# Side-chain changes in a minibinder against a Synchytrium glutathione transferase

A tyrosine stands out on one helix of the target, a glutathione transferase from Synchytrium, offering both an aromatic face and a hydroxyl group beside a largely aliphatic surface. The site spans neighbouring helices and turns polar at one end, where a serine, a glutamine and two lysines lie. None of the binders described here has been made or assayed, so all structures and effects on binding are predictions.

Target sequence: MSTEVFTVTLGKEYGYVLLTAITMQIQMILTGAAIGSQRKKHGVKYPDMGSGRHAAKLTEAAWTEFNNYQRAHYNYVENITPVTVLLLTGGLFYPLVSAGLGVTYIVGRYVYSTGYTSSGANGRGIGAGILHIGDIGLLGVSVYGILHKVLGLF

Starting binder, 68 residues: SKFMVKVMLLVLIPQIFDFLEQIVRIDYELEMEEADDEDADELEEEMEEVIERLRRSRDESLESVINW

The predicted pose of the binder on its target:
């Protein structure tokens, strides 16, 4: 029984992949920290996440402001796991391209969060476009690297 | 690359300072709600001075990154 192997050598360039992954985590944490300030501002106590008994007492404008911050953060939380997996995977084969797409994602998240919290849900669109260049690009790079560099299918 | 690190910092620094500014505004605005009109006007002026200092620190940090 023969066992086929593939080899990956991680050089300095993978360090940028790792730094990009850590920067994503810091950025996500900052969007979450902003919710804490909004809770203090509006009196929305734990465990109310924006639709509970404390949030129900808010005016429509205050409710919307609180929930805009909440949704901007939770969108990142919902997507951090797949994008991190794709970044670290794509980086095994194409570290600089993957790190660049990860930075594109980081820029997109900044634009997404600031747009959502300043202009409401409709303000997120430009940031969504930018970050999807990042995460869809990482998906493509990761799948291509696996099929080409690991499985040898072409 | 040094460029990728610069971009990461140019994104993170404004986000950190936006968060700090949010804390300052919320703390002052809550205090202003409990103050009379004269004291509330003084608190607002103090708030804007603190925020202006934060914005100068942000801008200095951004310039340091750009020139790095």
């Amino acid at each position: 029984m023969s066992t086929e192997v593939f080899t990956v050598t991680l050089g300095k360039e993978y360090g940028y992949v790792l730094l990009t992954a850590i920067t994503m985590q810091i950025q996500m944490i900052l969007t979450g920290a902003a919710i804490g300030s909004q809770r203090k501002k509006h009196g929305v106590k734990y465990p109310d996440m924006g639709s509970g008994r404390h949030a129900a007492k808010l005016t429509e404008a205050a409710w919307t402001e609180f929930n805009n911050y909440q949704r901007a953060h939770y969108n990142y939380v919902e997507n951090i796991t797949p994008v991190t997996v794709l970044l670290l995977t794509g980086g095994l084969f194409y570290p600089l391209v993957s790190a660049g797409l990860g930075v594109t994602y980081i820029v997109g998240r900044y634009v997404y969060s600031t747009g959502y919290t300043s202009s409401g849900a409709n303000g997120r669109g430009i940031g969504a476009g930018i970050l999807h260049i990042g995460d869809i690009g990482l998906l493509g790079v990761s799948v291509y690297g696996i099929l080409h560099k690991v499985l040898g299918l072409f | 690359s040094k460029f990728m690190v610069k971009v990461m910092l140019l994104v993170l620094i404004p986000q950190i300072f936006d968060f700090l500014e949010q804390i300052v505004r919320i703390d002052y605005e809550l205090e202003m709600e409990e103050a009379d009109d004269e004291d509330a006007d003084e608190l607002e002026e103090e708030m804007e001075e603190v925020i202006e200092r934060l914005r100068r620190s942000r801008d200095e940090s951004l310039e340091s990154v750009i020139n790095w």

The binder lays its first helix along the site. Its Val11, Pro14 and Gln15 surround that tyrosine, target Tyr110, while its Met4, Met8 and Leu12 cover the adjoining surface and its Asp27 forms a salt bridge with target Lys40. This design is the first lead, and each variant is compared with the current lead.

## p.Val7Thr

Variant p.Val7Thr, modelled against the target, shows essentially no change in affinity. Binder Val7 rests against target Val103, and threonine keeps that contact. The two side chains have nearly the same branched shape, which probably matters more here than the exchange of a methyl for a hydroxyl. The change is not kept.

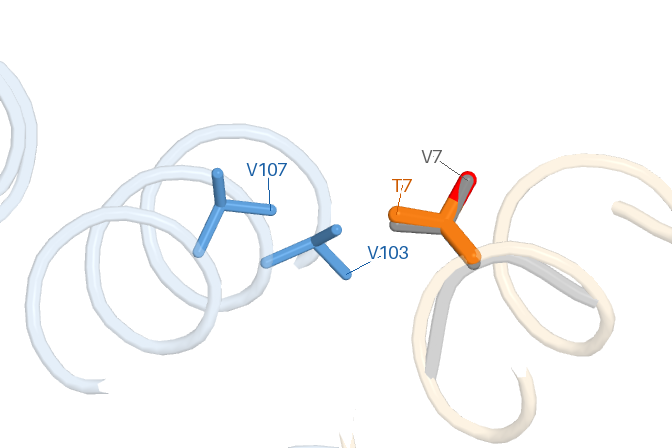
Binder p.Val7Thr beside target Val103 and Val107, with the old side chain in gray, the new one in orange and target residues in blue. Only one of the repeated predictions is pictured each time, with dashes for its possible hydrogen bonds; some don't hold up in repeat predictions, and the text doesn't count them.

## p.Gln22Glu

Carrying p.Gln22Glu, the binder is predicted to bind about as before. Its Gln22 donates a hydrogen bond to the backbone of target Ala34 and lies against Ser37. Glutamate lacks that donor but stays on Ser37 and accepts a hydrogen bond from target Gln38. The exchange appears even, and the lead retains glutamine.

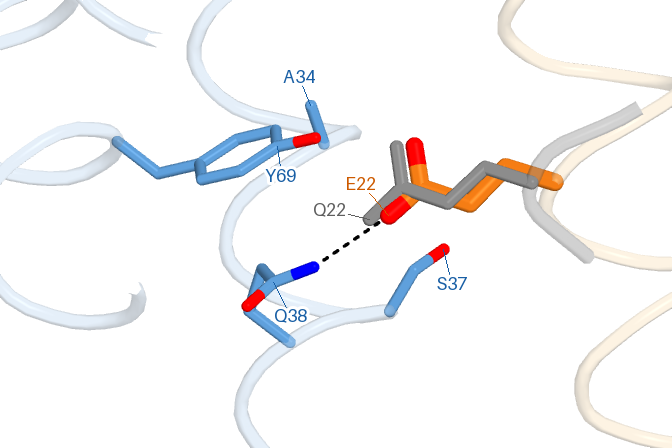
Binder p.Gln22Glu with target Ala34, Ser37, Gln38 and Tyr69.

## p.Gln22Ser

Engineered into the current lead, p.Gln22Ser roughly preserves predicted binding. The short serine loses the hydrogen bond to target Ala34 and only grazes Ser37. This suggests that the glutamine's bond brings little net benefit, as often happens when water can serve as an alternative partner. The lead is unchanged.

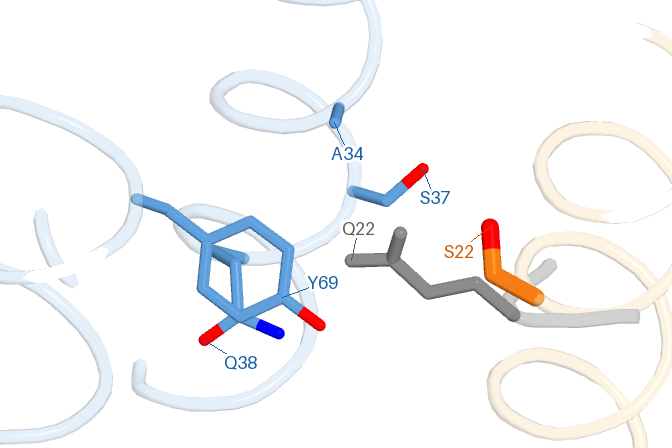
Binder p.Gln22Ser near target Ala34, Ser37, Gln38 and Tyr69.

## p.Met8Glu

Variant p.Met8Glu shows a large loss in computed affinity. Binder Met8 nestles between two target helices, touching Leu19, Thr20 and Thr23 on one and Val103 and Ile106 on the other. With glutamate, the binder cannot be placed reliably. A likely cause is the cost of burying a carboxylate with no positive partner, and the change is discarded.

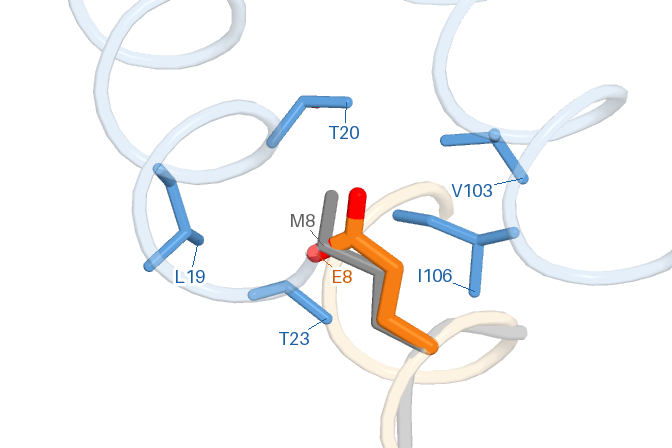
Binder p.Met8Glu, laid onto the earlier design's pose, among target Leu19, Thr20, Thr23, Val103 and Ile106.

## p.Gln15Thr, p.Gln22Phe and p.Ile26Ser

With p.Gln15Thr, p.Gln22Phe and p.Ile26Ser together, the binder is expected to bind less readily. In the lead, Gln15 hydrogen-bonds to target Gln27 and leans on Tyr110, Gln22 meets target Ala34 and Ser37, and Ile26 covers target Ser37, Lys40 and Lys41. The variant has no dependable bound structure. Threonine and serine may fall short of the old partners, or phenylalanine may be too bulky, but these effects cannot be separated. None of the changes is kept.

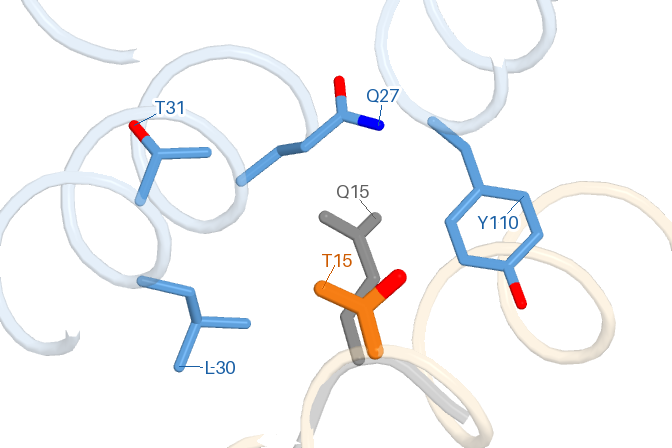
Binder p.Gln15Thr, superimposed on the earlier design's pose, with target Gln27, Leu30, Thr31 and Tyr110.

## p.Met8Gln

Introduced into the current lead, p.Met8Gln leaves modelled binding about the same. Glutamine retains contact with target Thr20, Thr23, Val103 and Ile106, gives up Leu19, and hydrogen-bonds to both threonines. Nearby, binder Met4 trades target Val103 for Tyr16, binder Val5 gains target Leu19, and binder Pro14 parts from target Tyr110.

Glutamine is close to glutamate in shape, so the contrast points to charge as the earlier problem. The pocket seems to accept a neutral polar group that finds hydrogen-bond partners. Methionine stays in the lead.

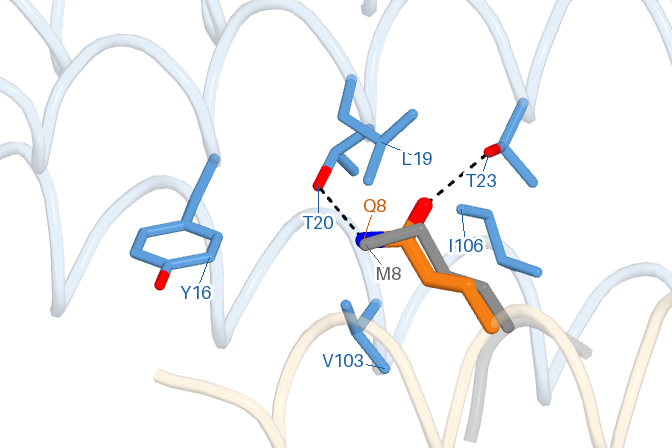
Binder p.Met8Gln among target Tyr16, Leu19, Thr20, Thr23, Val103 and Ile106.

## p.Gln22Ile

Variant p.Gln22Ile gives no appreciable change in predicted affinity. Isoleucine replaces the hydrogen bond to target Ala34 with a nonpolar contact and no longer lies against Ser37. Binder Pro14 and Leu30 also lose touch with target Tyr110 and Lys40, respectively. Position 22 thus appears to tolerate acidic, small and aliphatic side chains. The lead stays as it is.

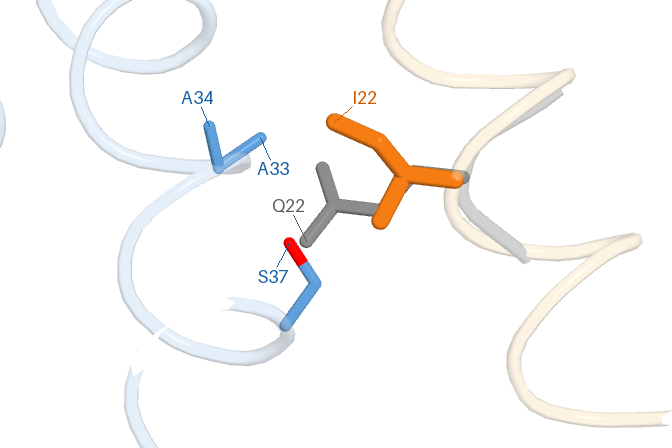
Binder p.Gln22Ile beside target Ala33, Ala34 and Ser37, with the old binder laid onto the new pose.

## p.Phe19Ala

Bearing p.Phe19Ala, the binder is computed to bind much as before. Its Phe19 sits over target Ala33 and Ala34, whereas alanine only brushes Ala33. Since the whole ring can go at little cost, its contacts may be worth little or be offset by an awkward fit. Alanine is not adopted.

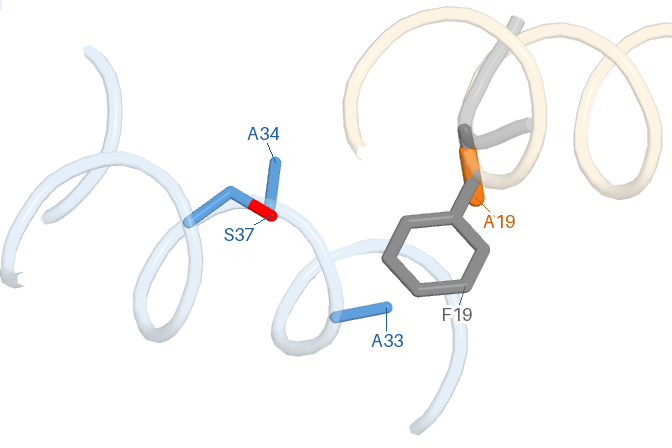
Binder p.Phe19Ala facing target Ala33, Ala34 and Ser37.

## p.Val5Ala, p.Val7Ile and p.Leu12Phe

Built into the current lead, p.Val5Ala, p.Val7Ile and p.Leu12Phe greatly loosen predicted binding. Beforehand, binder Val5 touches target Tyr16, Val7 touches target Val103, and Leu12 fits among target Thr23, Ile26 and Gln27. No trustworthy arrangement emerges afterwards. A rigid ring at position 12 could crowd the target helix, and alanine could uncover Tyr16, although this variant isolates neither effect. All three changes are dropped.

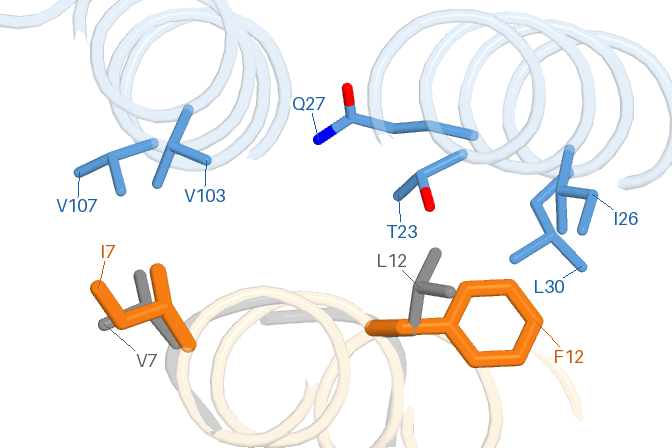
Binder p.Leu12Phe and p.Val7Ile, laid onto the earlier design's pose, with target Thr23, Ile26, Gln27, Leu30, Val103 and Val107.

## p.Leu12Tyr

Variant p.Leu12Tyr, modelled against the target, shows a large loss in affinity. Leucine's fit against target Thr23, Ile26 and Gln27 gives way to an uncertain binding mode. Here position 12 alone is responsible, probably because the space is too tight for a ring and its hydroxyl. That makes phenylalanine a plausible contributor to the preceding result. Leucine is retained.

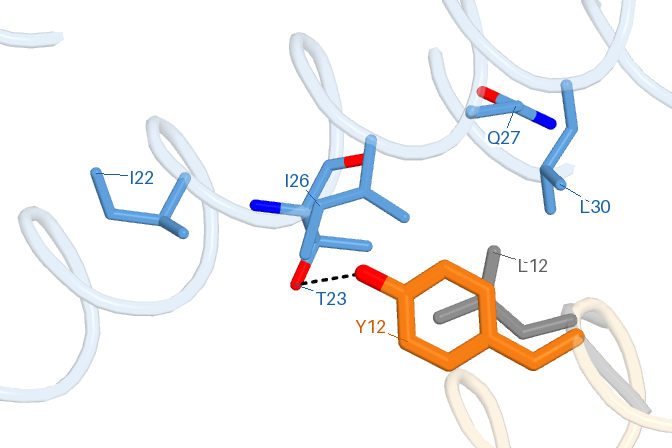
Binder p.Leu12Tyr against target Ile22, Thr23, Ile26, Gln27 and Leu30.

## p.Ile23Leu

With p.Ile23Leu, the binder is expected to engage the target about as before. Both isomers make only glancing contact with target Ser37, so moving the branch point seems to offer its hydroxyl nothing new. The change is not carried forward.

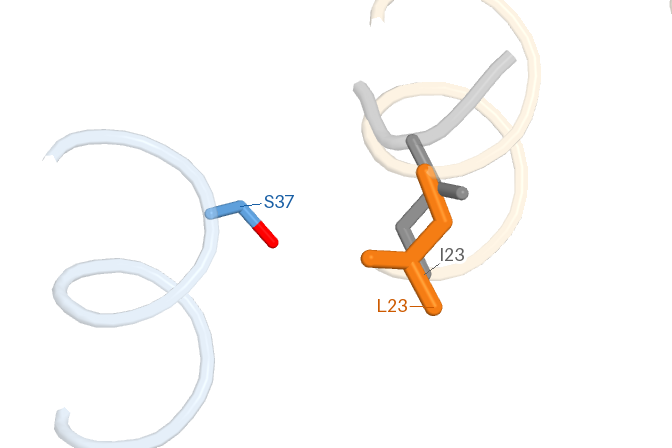
Binder p.Ile23Leu near target Ser37.

## p.Lys2Glu

Placed in the current lead, p.Lys2Glu largely preserves computed binding. At the start of the binder's first helix, lysine and glutamate alike scarcely reach target Tyr16. Reversing the charge probably matters little because the side chain lies at the margin of the interface. The lead keeps lysine.

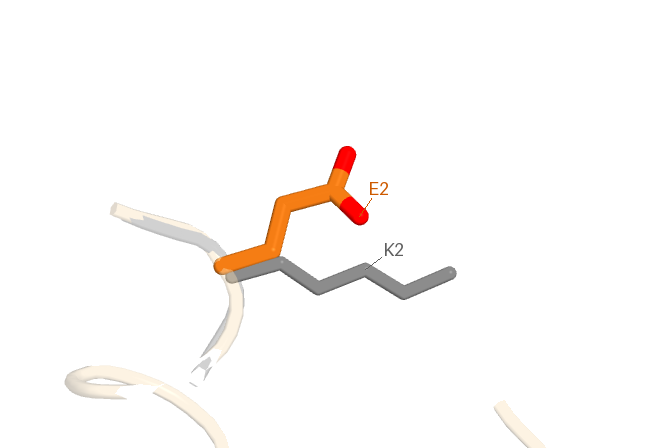
Binder p.Lys2Glu, with no target residue close enough to be drawn.

## p.Met4Thr

Variant p.Met4Thr shows a steep fall in predicted affinity. Binder Met4 stretches across target Ala99, Gly100 and Val103, while the threonine variant has no well-defined placement. Alanine and glycine leave a hollow on a helix surface that a long, flexible side chain can fill. Threonine probably cannot reach it, and is also more polar and less suited to a helix. Methionine remains.

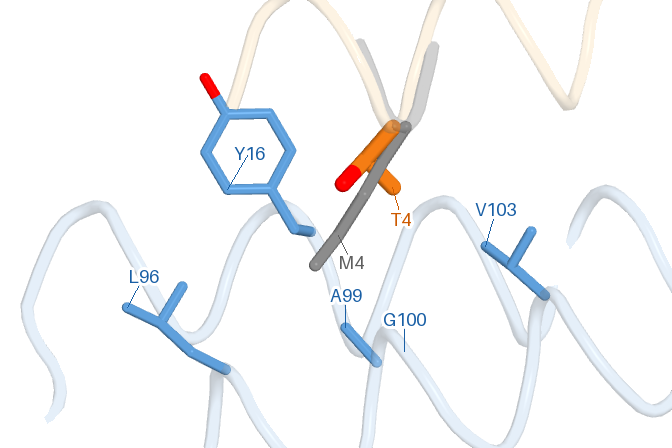
Binder p.Met4Thr with target Tyr16, Leu96, Ala99, Gly100 and Val103.

## p.Val11Ile, p.Leu12Asp and p.Ile23Ala

Carrying p.Val11Ile, p.Leu12Asp and p.Ile23Ala, the binder is predicted to bind far less readily. In the lead, Val11 meets target Ile106, Val107 and Tyr110, Leu12 meets target Thr23, Ile26 and Gln27, and Ile23 skims target Ser37. The new contacts cannot be assigned with confidence. A short, charged aspartate in leucine's place is a reasonable suspect, given the sensitivity of position 12, but the other changes may contribute. The set is discarded.

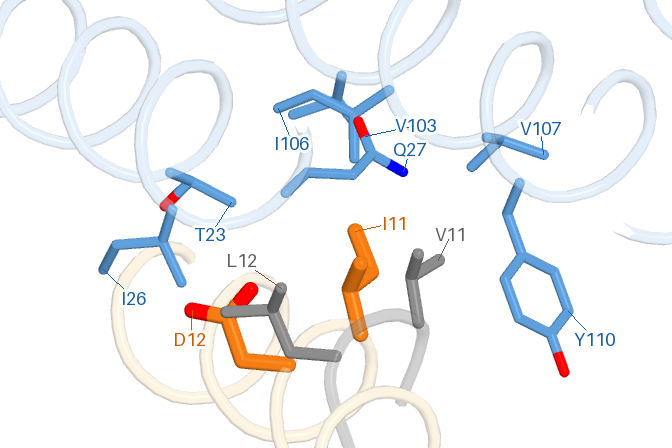
Binder p.Val11Ile and p.Leu12Asp with target Thr23, Ile26, Gln27, Val103, Ile106, Val107 and Tyr110.

## p.Phe19Leu

Engineered into the current lead, p.Phe19Leu tightens predicted binding. Leucine covers target Ala33 and Ala34 just as phenylalanine does, and binder Pro14 slips away from target Tyr110, so the contacts alone do not explain the gain. One reading, consistent with the neutral alanine result, is that leucine covers this flat patch without the cost of accommodating a ring. This variant becomes the current lead.

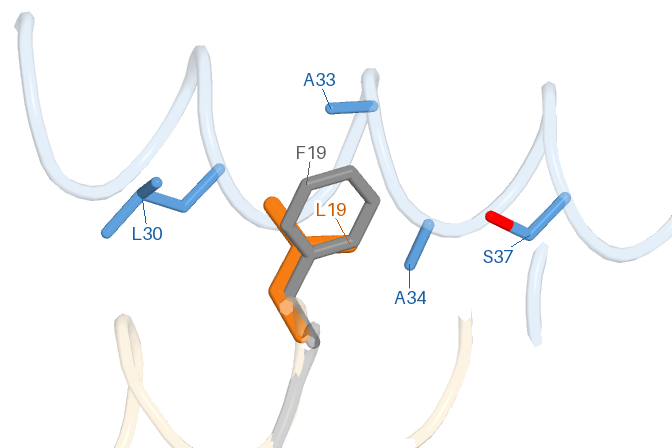
Binder p.Phe19Leu over target Leu30, Ala33, Ala34 and Ser37.

## p.Gln22Met, p.Ile23Asn and p.Glu49Arg

The variant combining p.Gln22Met, p.Ile23Asn and p.Glu49Arg shows a gain in computed affinity. In the current lead, Gln22 hydrogen-bonds to target Ala34 and touches Ser37 and Tyr69. Methionine gives up the bond but lies along target Ala34, Ser37, Gln38 and Tyr69. Binder Asn23 turns a marginal contact with target Ser37 into a hydrogen bond, and binder Ile26 settles against target Lys40.

Position 49, on the binder's second helix, has no persistent target contact as either glutamate or arginine. Broader packing and the new bond could both help, but no single change can be credited. All three join Leu19 in the new lead.

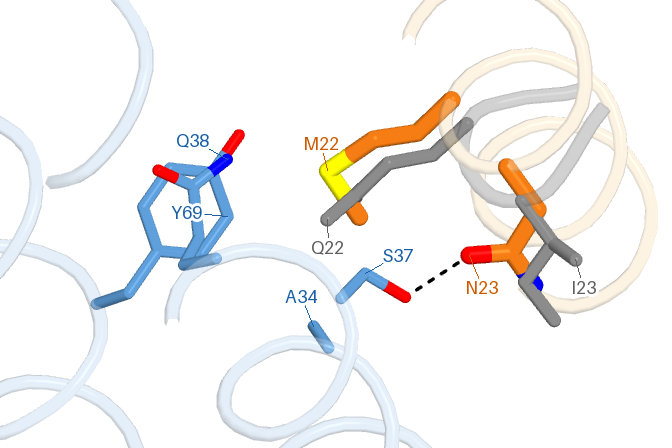
Binder p.Gln22Met and p.Ile23Asn with target Ala34, Ser37, Gln38 and Tyr69.

## p.Pro14Leu

Given p.Pro14Leu, the binder is predicted to bind more readily. Its Pro14 contacts target Tyr110, though that contact comes and goes among the earlier models. Leucine also lies against the ring, and binder Asp18 now hydrogen-bonds to the same tyrosine. Meanwhile, binder Val11 loses target Val107, and binder Ile26 loses target Lys40.

Proline lacks the backbone NH that a regular helix needs. Replacing it may therefore steady the helix and position Asp18, as well as giving the ring a larger nonpolar partner. The change is kept.

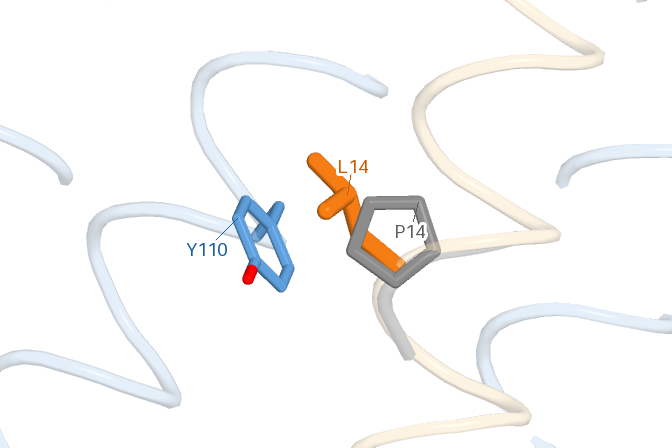
Binder p.Pro14Leu beside target Tyr110.

## The resulting design

The best design overall carries p.Pro14Leu, p.Phe19Leu, p.Gln22Met, p.Ile23Asn and p.Glu49Arg. Its predicted binding is far better than that of the starting binder, and its interface is modelled with confidence.

Final sequence: SKFMVKVMLLVLILQIFDLLEMNVRIDYELEMEEADDEDADELEEEMERVIERLRRSRDESLESVINW

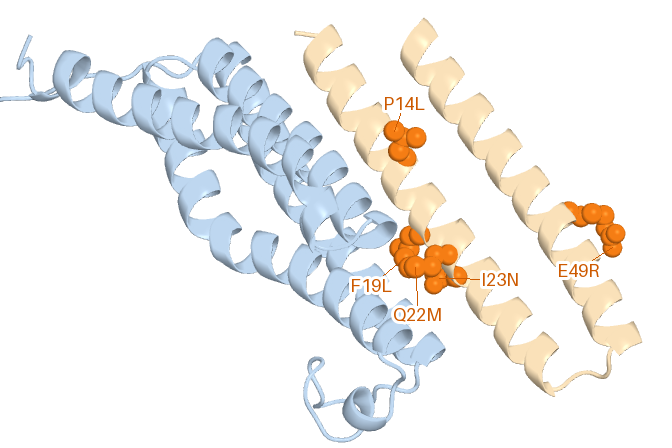
The whole final complex, with the target in pale blue, the binder in pale orange and side chains that differ from the start as orange spheres.

## What the target asks of a binder

The predictions favor a helix anchored by binder positions 4, 8 and 12. Position 4 suits a long nonpolar side chain over target Ala99 and Val103. Position 8 takes a long, uncharged one, methionine or glutamine, beside target Thr20 and Thr23. Position 12 suits leucine against target Thr23, Ile26 and Gln27.

Around target Tyr110, the favored arrangement has binder Val11, Leu14 and Gln15 against the side chain and Asp18 hydrogen-bonded to it. Leucine is preferred at binder position 19, over the target's paired alanines. Toward the polar end, binder Met22 and Asn23 are supported only as a set with Arg49, and the salt bridge from binder Asp27 to target Lys40 persists without having been probed. Binder positions 2, 7, 22 and 23 tolerate the single changes tried.

The predictions argue against a negative charge at position 8, a short polar residue such as threonine at position 4, and proline at position 14. At position 12 they disfavor tyrosine and, less certainly, phenylalanine and aspartate.